Side-chain changes in a minibinder against a Sulfurospirillum CZB domain

The starting design is a helical, 66-residue minibinder that lies against a CZB domain-containing protein from Sulfurospirillum. Its third helix makes most of the contacts, and its first helix adds a smaller patch. Every structure and binding outcome here is computed, and none has been measured.

Target sequence: MSYKLENKIFTILAKIDHIVHKTNAYSAVLNEKRDTKFTDHENCRLGKWYQDPTTQERFGKTKSYILLGEPHKVVHQCVSENMQELQHGYTTETISYFINNFKKMENASTTLFSLMDAMIQESASECRAKRK

Starting design: MSLAVEIISNDPDLDFDEIVAMANDDRYSPEDRDLIRQEIRQKEILFILERLYERRRRRRRRRRGR

In silico complex, binder last:
């Protein structure tokens, strides 16, 4: 199986993981599920891949790889922050906090997904250049 | 490959009516429709939270302003 296909499949799986992660965070806040557990950015599938020395050797100098770490961290941080705030219950102030932090999370998620797509394009361009 | 993931990823500004139409479109696989429904749920929950905020803010003003 080619590296291009394997990278695209992984990217789709990582995006699915984060769509589910976000939905679970929204649901936990709406339903006041204070005990819901969420992995941090280092321990999800994308985070483990990002920290793998083989990944760093293959992608460590690409712009998209370097840039994707921060938005990925922000997505998980916003979830963790909303779960911490949820321990204080529902007030006008905590609800406002949830809304603003979810919007921050969504901006980071859009950036993360765009960088994952750009990384696939950068890999495709490198592969074509090497063939010449 | 998940067509829903590609559409959601490539068009973050899809409006709610378009996403709902996609969830009911049998050209997408059941798995893709399930992912589309998760996107719908995210948007619905954010809308509900905004409504809860506005209701609590209006109750505070009525208690103070009258």

Throughout, the residues being changed are the binder's, and those they touch are the target's.

The first variant changes serine 9 to alanine and tyrosine 53 to asparagine. Ser9 hydrogen-bonds to Lys15 and touches Phe113, while Tyr53 covers Thr92, Ser96 and Ile99. The pair is predicted to be very harmful to binding. No reliable complex emerges, perhaps because both ends of the interface lose support.

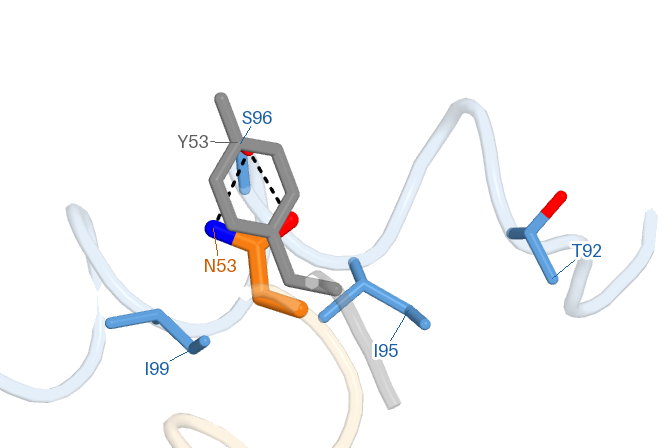
Tyrosine 53 to asparagine near Thr92, Ser96 and Ile99, with the old side chain gray, the new one orange and target residues blue. In every panel, a dashed line is a polar contact in that particular model; the discussion ignores those that don't recur across predictions.

Arginine 41 to glutamine comes with arginine 60 to isoleucine. Arg41 grazes Thr23 and Ser27; Arg60 touches Thr92 and forms a salt bridge with Glu93. Modelled with the target, this variant seems a far weaker binder. Its placement is uncertain, and losing the salt bridge may contribute.

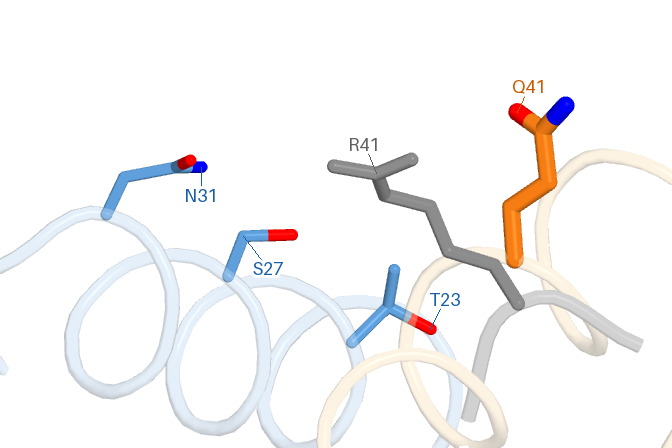
Arginine 41 to glutamine near Thr23 and Ser27, overlaid on the earlier pose.

The next changes are asparagine 10 to serine and leucine 49 to isoleucine. Asn10 brushes Asp117, while Leu49 nestles among Val29, Ile99 and Phe102. Predicted affinity is far lower than for the best design so far, with no dependable pose. Isoleucine branches closer to the backbone and may fit this hydrophobic patch poorly.

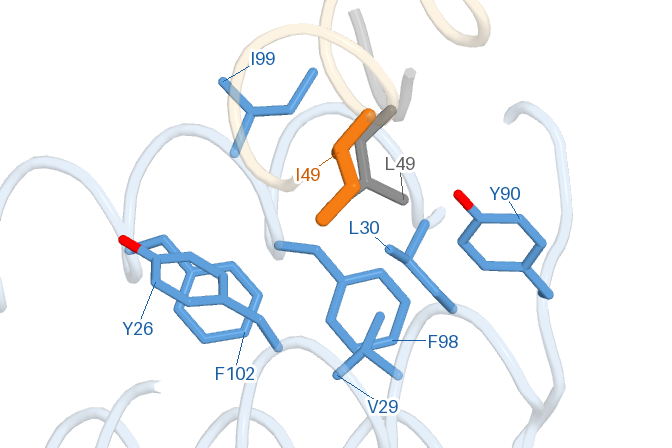
Leucine 49 to isoleucine near Val29, Ile99 and Phe102.

Leucine 35 to isoleucine accompanies glutamine 38 to valine. Leu35 touches Ile16, and Gln38 lies against Val20 and hydrogen-bonds to Thr23. The changes are predicted to harm binding. Ile35 keeps Ile16, Val38 meets Ile19 and Thr23, and binder Val5 gains Ile12. Valine may be too short to compensate for the lost hydrogen bond.

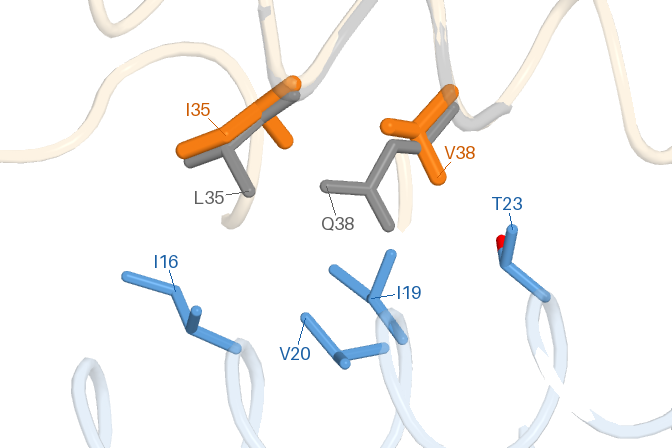
Glutamine 38 to valine and leucine 35 to isoleucine near Ile16, Ile19 and Thr23.

Another variant changes isoleucine 48 to methionine, glutamate 50 to leucine and leucine 52 to valine. Ile48 touches Leu30, Glu50 touches Ile99 and pairs with Lys103, and Leu52 skims Tyr90 and Ile95. The model suggests much weaker binding and cannot place the binder reliably. Removing the charge opposite Lys103 is one plausible cause.

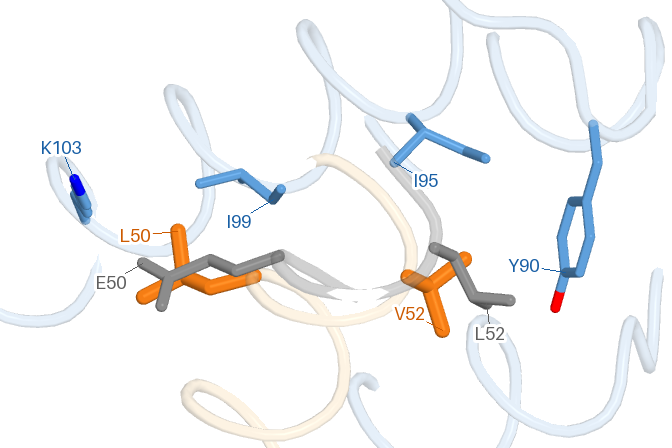
Glutamate 50 to leucine and leucine 52 to valine near Tyr90, Ile99 and Lys103.

Glutamine 38 to histidine, arginine 41 to histidine and isoleucine 48 to valine alter the contacts with Val20, Thr23, Ser27 and Leu30. Computed affinity falls sharply, and the pose becomes uncertain. Rigid rings may sit badly around Thr23, or valine may fall short of Leu30.

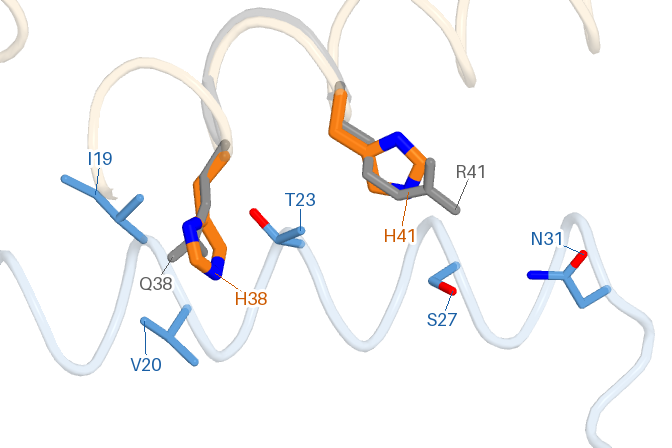
Glutamine 38 and arginine 41 to histidine near Val20, Thr23 and Ser27.

Glutamine 42 to glutamate is paired with isoleucine 45 to leucine. Gln42 hydrogen-bonds to Thr23 and the Ile19 backbone and touches Lys22 and Tyr26; Ile45 rests on Tyr26 and Leu30. The predicted harm is large, leaving no credible complex. Glutamate cannot donate a hydrogen bond to the backbone and may be repelled by target Glu106.

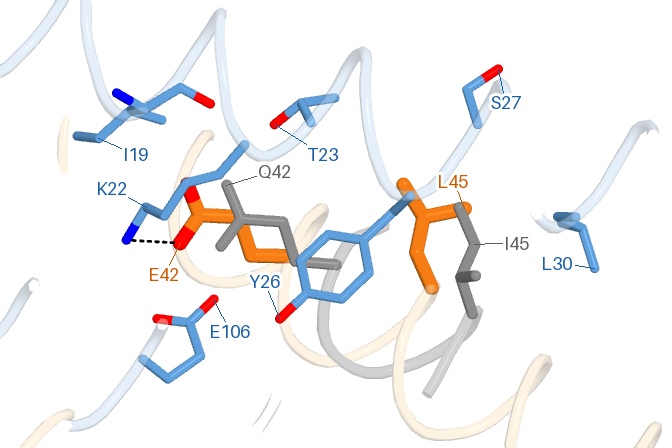
Glutamine 42 to glutamate and isoleucine 45 to leucine near Ile19, Tyr26 and Glu106.

Next come isoleucine 8 to leucine and glutamine 38 to leucine. Ile8 has no lasting target contact, while Gln38 meets Val20 and Thr23. This variant is modelled as a stronger binder and becomes the best design so far, carrying both changes forward. Leu38 lies against Ile19 and Thr23, as valine did, but its longer hydrophobic side chain may fill the space better. Leu8 makes no steady contact, though an indirect contribution is possible.

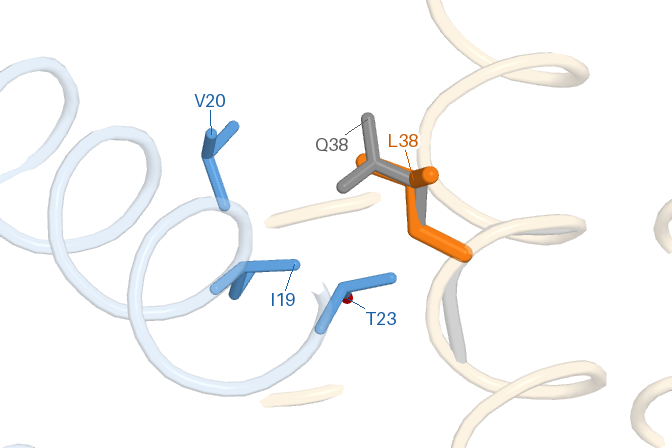
Glutamine 38 to leucine near Ile19, Val20 and Thr23.

Serine 2 to valine, valine 5 to tyrosine and glutamine 42 to methionine follow. Ser2 grazes Ile12, Val5 touches Lys15 and Ile16, and Gln42 bonds to Ile19 and Thr23. Predicted affinity is similar, so the changes are not kept. Val2 meets Ile12, Tyr5 reaches Lys15, Ile19 and Phe113, and Met42 retains Lys22, Thr23 and Tyr26. Added packing may offset the lost hydrogen bonds and binder Tyr53's lost contact with Ile99.

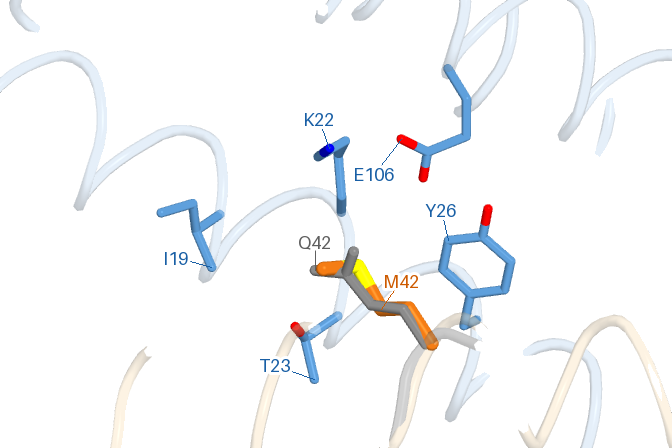
Glutamine 42 to methionine near Lys22, Thr23 and Tyr26.

Serine 2 to alanine, at the fringe by Ile12, joins isoleucine 45 to glutamate, over Tyr26 and Leu30. The combination is predicted to be very damaging, and no stable placement appears. Burying a charge against those hydrophobic side chains is probably costly.

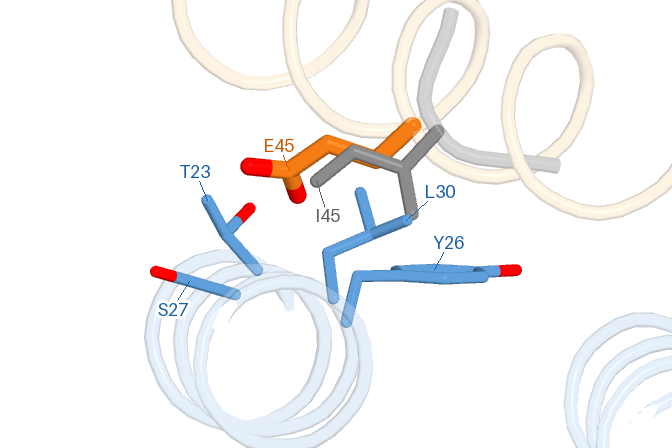
Isoleucine 45 to glutamate near Tyr26 and Leu30.

The next variant changes serine 9 to lysine, leucine 46 to methionine and leucine 49 to isoleucine. Ser9 bonds to Lys15, Leu46 touches Ile99 and Lys103, and Leu49 contacts Val29, Ile99 and Phe102. It appears a far weaker binder in the model, with an unresolved pose. Both variants containing Ile49 fare this way, which casts suspicion on that change without isolating it.

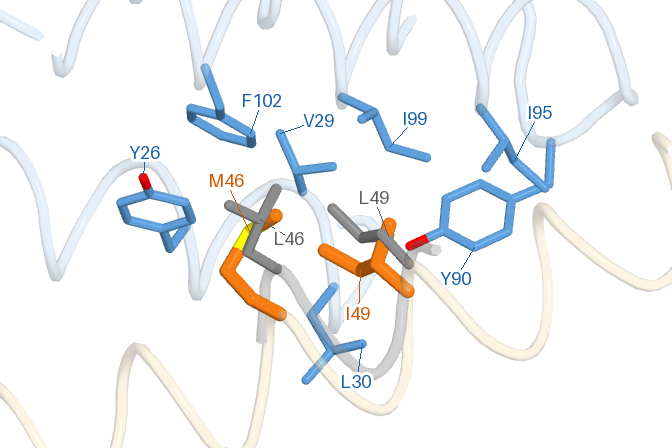
Leucine 49 to isoleucine and leucine 46 to methionine near Val29, Ile99 and Phe102, overlaid on the earlier pose.

Methionine 1 to valine, leucine 35 to phenylalanine and leucine 38 to threonine replace contacts with Ile12, with Ile16, and with Ile19 and Thr23, respectively. Expected affinity is much lower, and the binder cannot be placed with confidence. Threonine may be too small and polar here, or phenylalanine too bulky.

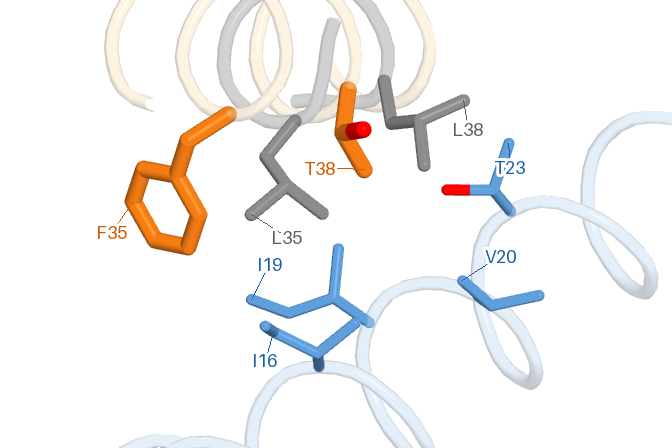
Leucine 38 to threonine and leucine 35 to phenylalanine near Ile16, Ile19 and Thr23.

Valine 5 to leucine comes with glutamate 39 to leucine and tyrosine 53 to glutamate. Val5 touches Lys15 and Ile16, Glu39 brushes Ile19, and Tyr53 covers Thr92, Ser96 and Ile99. The set is predicted to harm binding. Leu5 trades Ile16 for Ile12, Leu39 meets Ile19, and Glu53 hydrogen-bonds to Ser96. That bond may not repay placing a charge against Ile95 and Ile99.

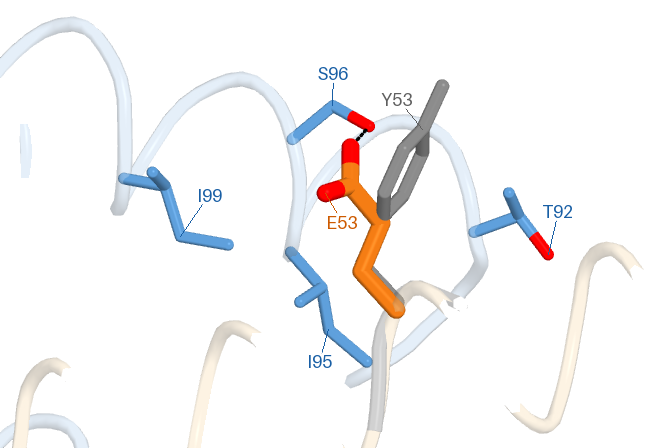
Tyrosine 53 to glutamate near Ile95, Ser96 and Ile99.

Isoleucine 45 to leucine returns, now with arginine 56 to isoleucine. Ile45 touches Tyr26 and Leu30, and Arg56 touches Thr92 and Ile95. The modelled variant seems a much weaker binder and has no trustworthy pose. With a second partner giving the same result, Leu45 itself may have an unsuitable shape.

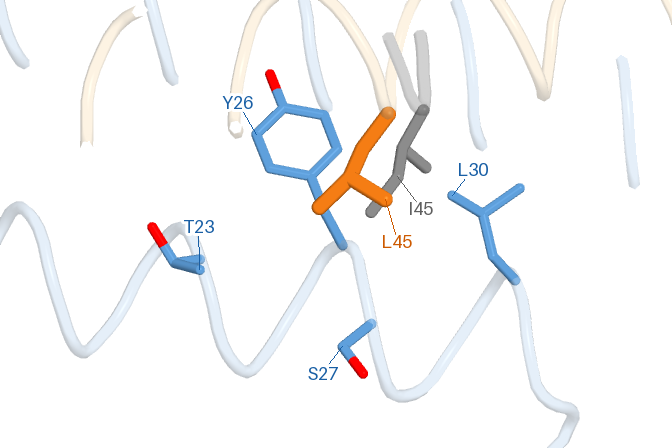
Isoleucine 45 to leucine near Tyr26 and Leu30.

Leucine 38 to alanine and isoleucine 48 to valine shorten side chains that touch Ile19 and Thr23, and Leu30, respectively. Predicted affinity drops steeply, and the arrangement is uncertain. Both changes remove hydrophobic surface and probably leave gaps.

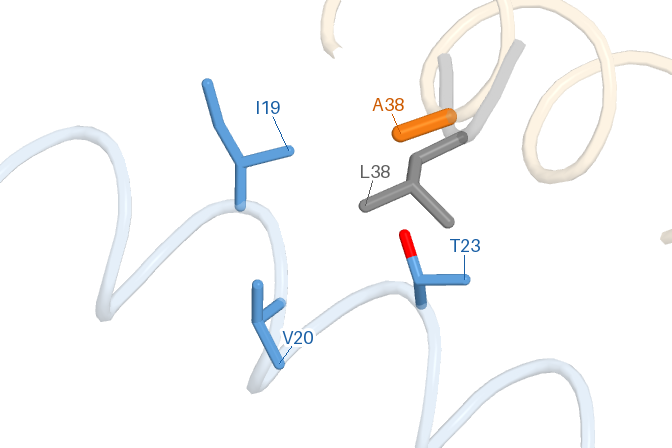
Leucine 38 to alanine near Ile19, Val20 and Thr23.

Glutamate 6, arginine 41 and isoleucine 45 each change to valine. Glu6 pairs with Lys8, Arg41 now skims Leu30, and Ile45 rests on Tyr26 and Leu30. The computed effect is severely harmful, with no convincing complex. The missing salt bridge and reduced packing could both matter.

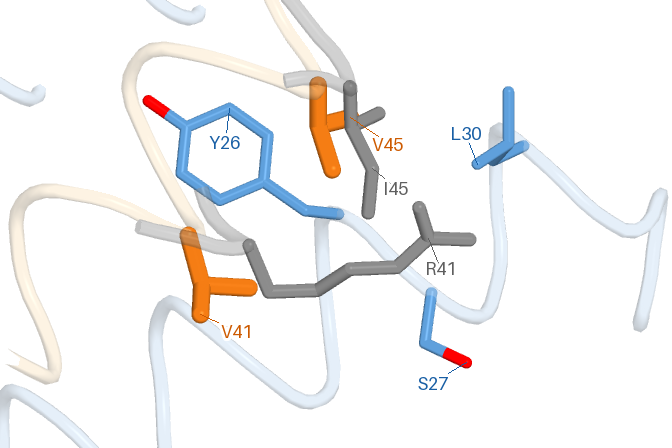
Isoleucine 45 and arginine 41 to valine near Tyr26, Ser27 and Leu30.

Another variant changes serine 9 to arginine, proline 12 to serine and tyrosine 53 to leucine. Ser9 meets Lys15 and Phe113, Pro12 touches Thr110, and Tyr53 spans Thr92, Ser96 and Ile99. Modelled binding seems no different, and the changes are set aside. Leu53 preserves tyrosine's contacts, suggesting that a ring is unnecessary. Arg9 keeps only Phe113 and Ser12 leaves Thr110, while binder Glu6 loses its salt bridge and binder Arg56 gains Thr91.

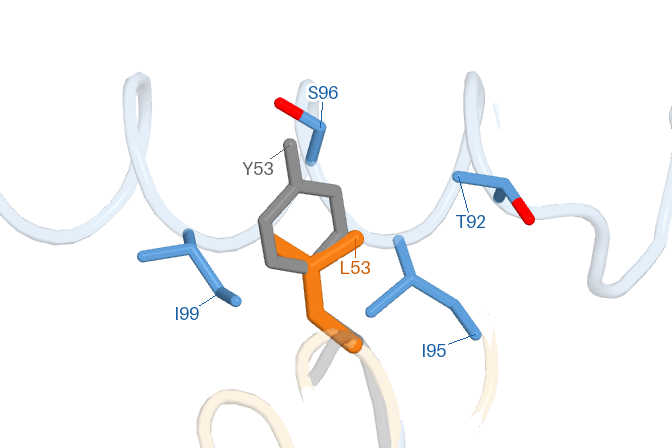
Tyrosine 53 to leucine near Thr92, Ser96 and Ile99.

Methionine 22 to leucine and isoleucine 36 to phenylalanine accompany glutamine 42 to arginine. Met22 and Ile36 have no lasting target contacts; Gln42 meets Ile19, Lys22, Thr23 and Tyr26. Predicted affinity is far higher, and all three changes pass into the best design so far. Arg42 loses the backbone bond but keeps the Thr23 hydrogen bond and forms a salt bridge with Glu106, which plausibly outweighs repulsion from Lys22. Binder Arg41 gains Thr23, Leu49 trades Val29 for Tyr90, and Tyr53 leaves Ile99. Leu22 and Phe36 make no steady target contact but may help through the binder's fold.

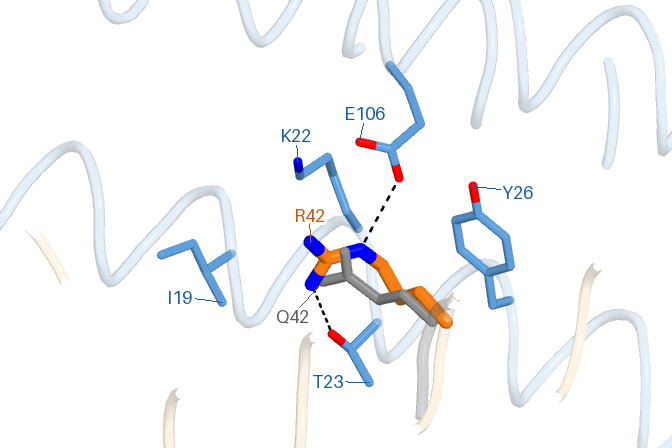
Glutamine 42 to arginine near Lys22, Thr23, Tyr26 and Glu106.

Proline 12 to threonine joins isoleucine 45 and leucine 52 to tryptophan. Pro12 touches Thr110, Ile45 touches Tyr26 and Leu30, and Leu52 touches Tyr90. The changes are predicted to harm binding. Thr12 keeps its contact, Trp45 adds Ser27, and Trp52 adds Leu30 and Ile95. The rings may displace their neighbours, since binder Arg41 leaves Thr23 and Leu49 shifts from Tyr90 to Leu30 and Phe98, but the contacts alone do not explain the decline.

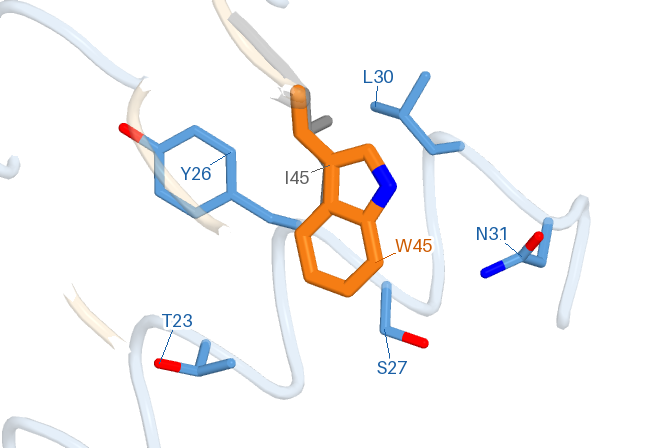
Isoleucine 45 to tryptophan near Tyr26, Ser27 and Leu30.

The best design overall carries Leu8, Leu22, Phe36, Leu38 and Arg42. It has a confidently modelled interface and is predicted to bind far better than the starting design.

Final design: MSLAVEILSNDPDLDFDEIVALANDDRYSPEDRDLFRLEIRRKEILFILERLYERRRRRRRRRRGR

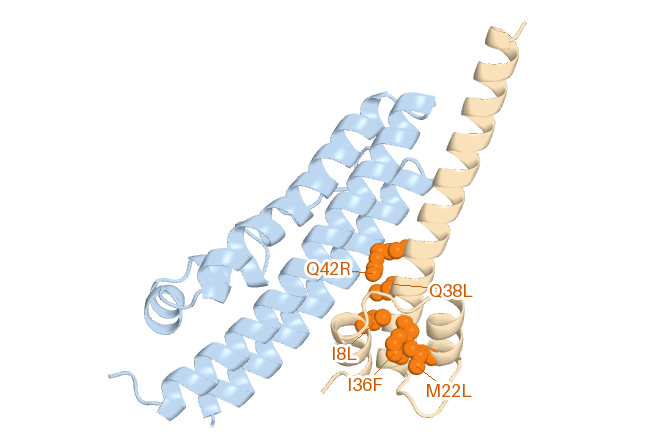
The final complex, with the target pale blue, the binder pale orange and side chains that differ from the start as orange spheres.

Although no change is tested alone, the predictions favor closely fitted hydrophobic side chains along the binder's third helix: Leu38 against target Ile19, Val20 and Thr23, Ile45 and Ile48 around Leu30 and neighbouring Tyr26, and Leu46 and Leu49 on the Ile99 patch. Position 53 accepts tyrosine or leucine. The predictions also favor arginine at 42, where it reaches Thr23 and Glu106. The salt bridges from binder Glu50 to Lys103 and Arg60 to Glu93 seem worth preserving, while the first helix appears more adaptable.

The modelled results argue against short side chains at 38 and 48, acidic ones at 42, 45 and 53, and tryptophans together at 45 and 52. Even exchanging leucine and isoleucine at 45 or 49 looks risky, so shape appears to matter to this target as much as hydrophobicity.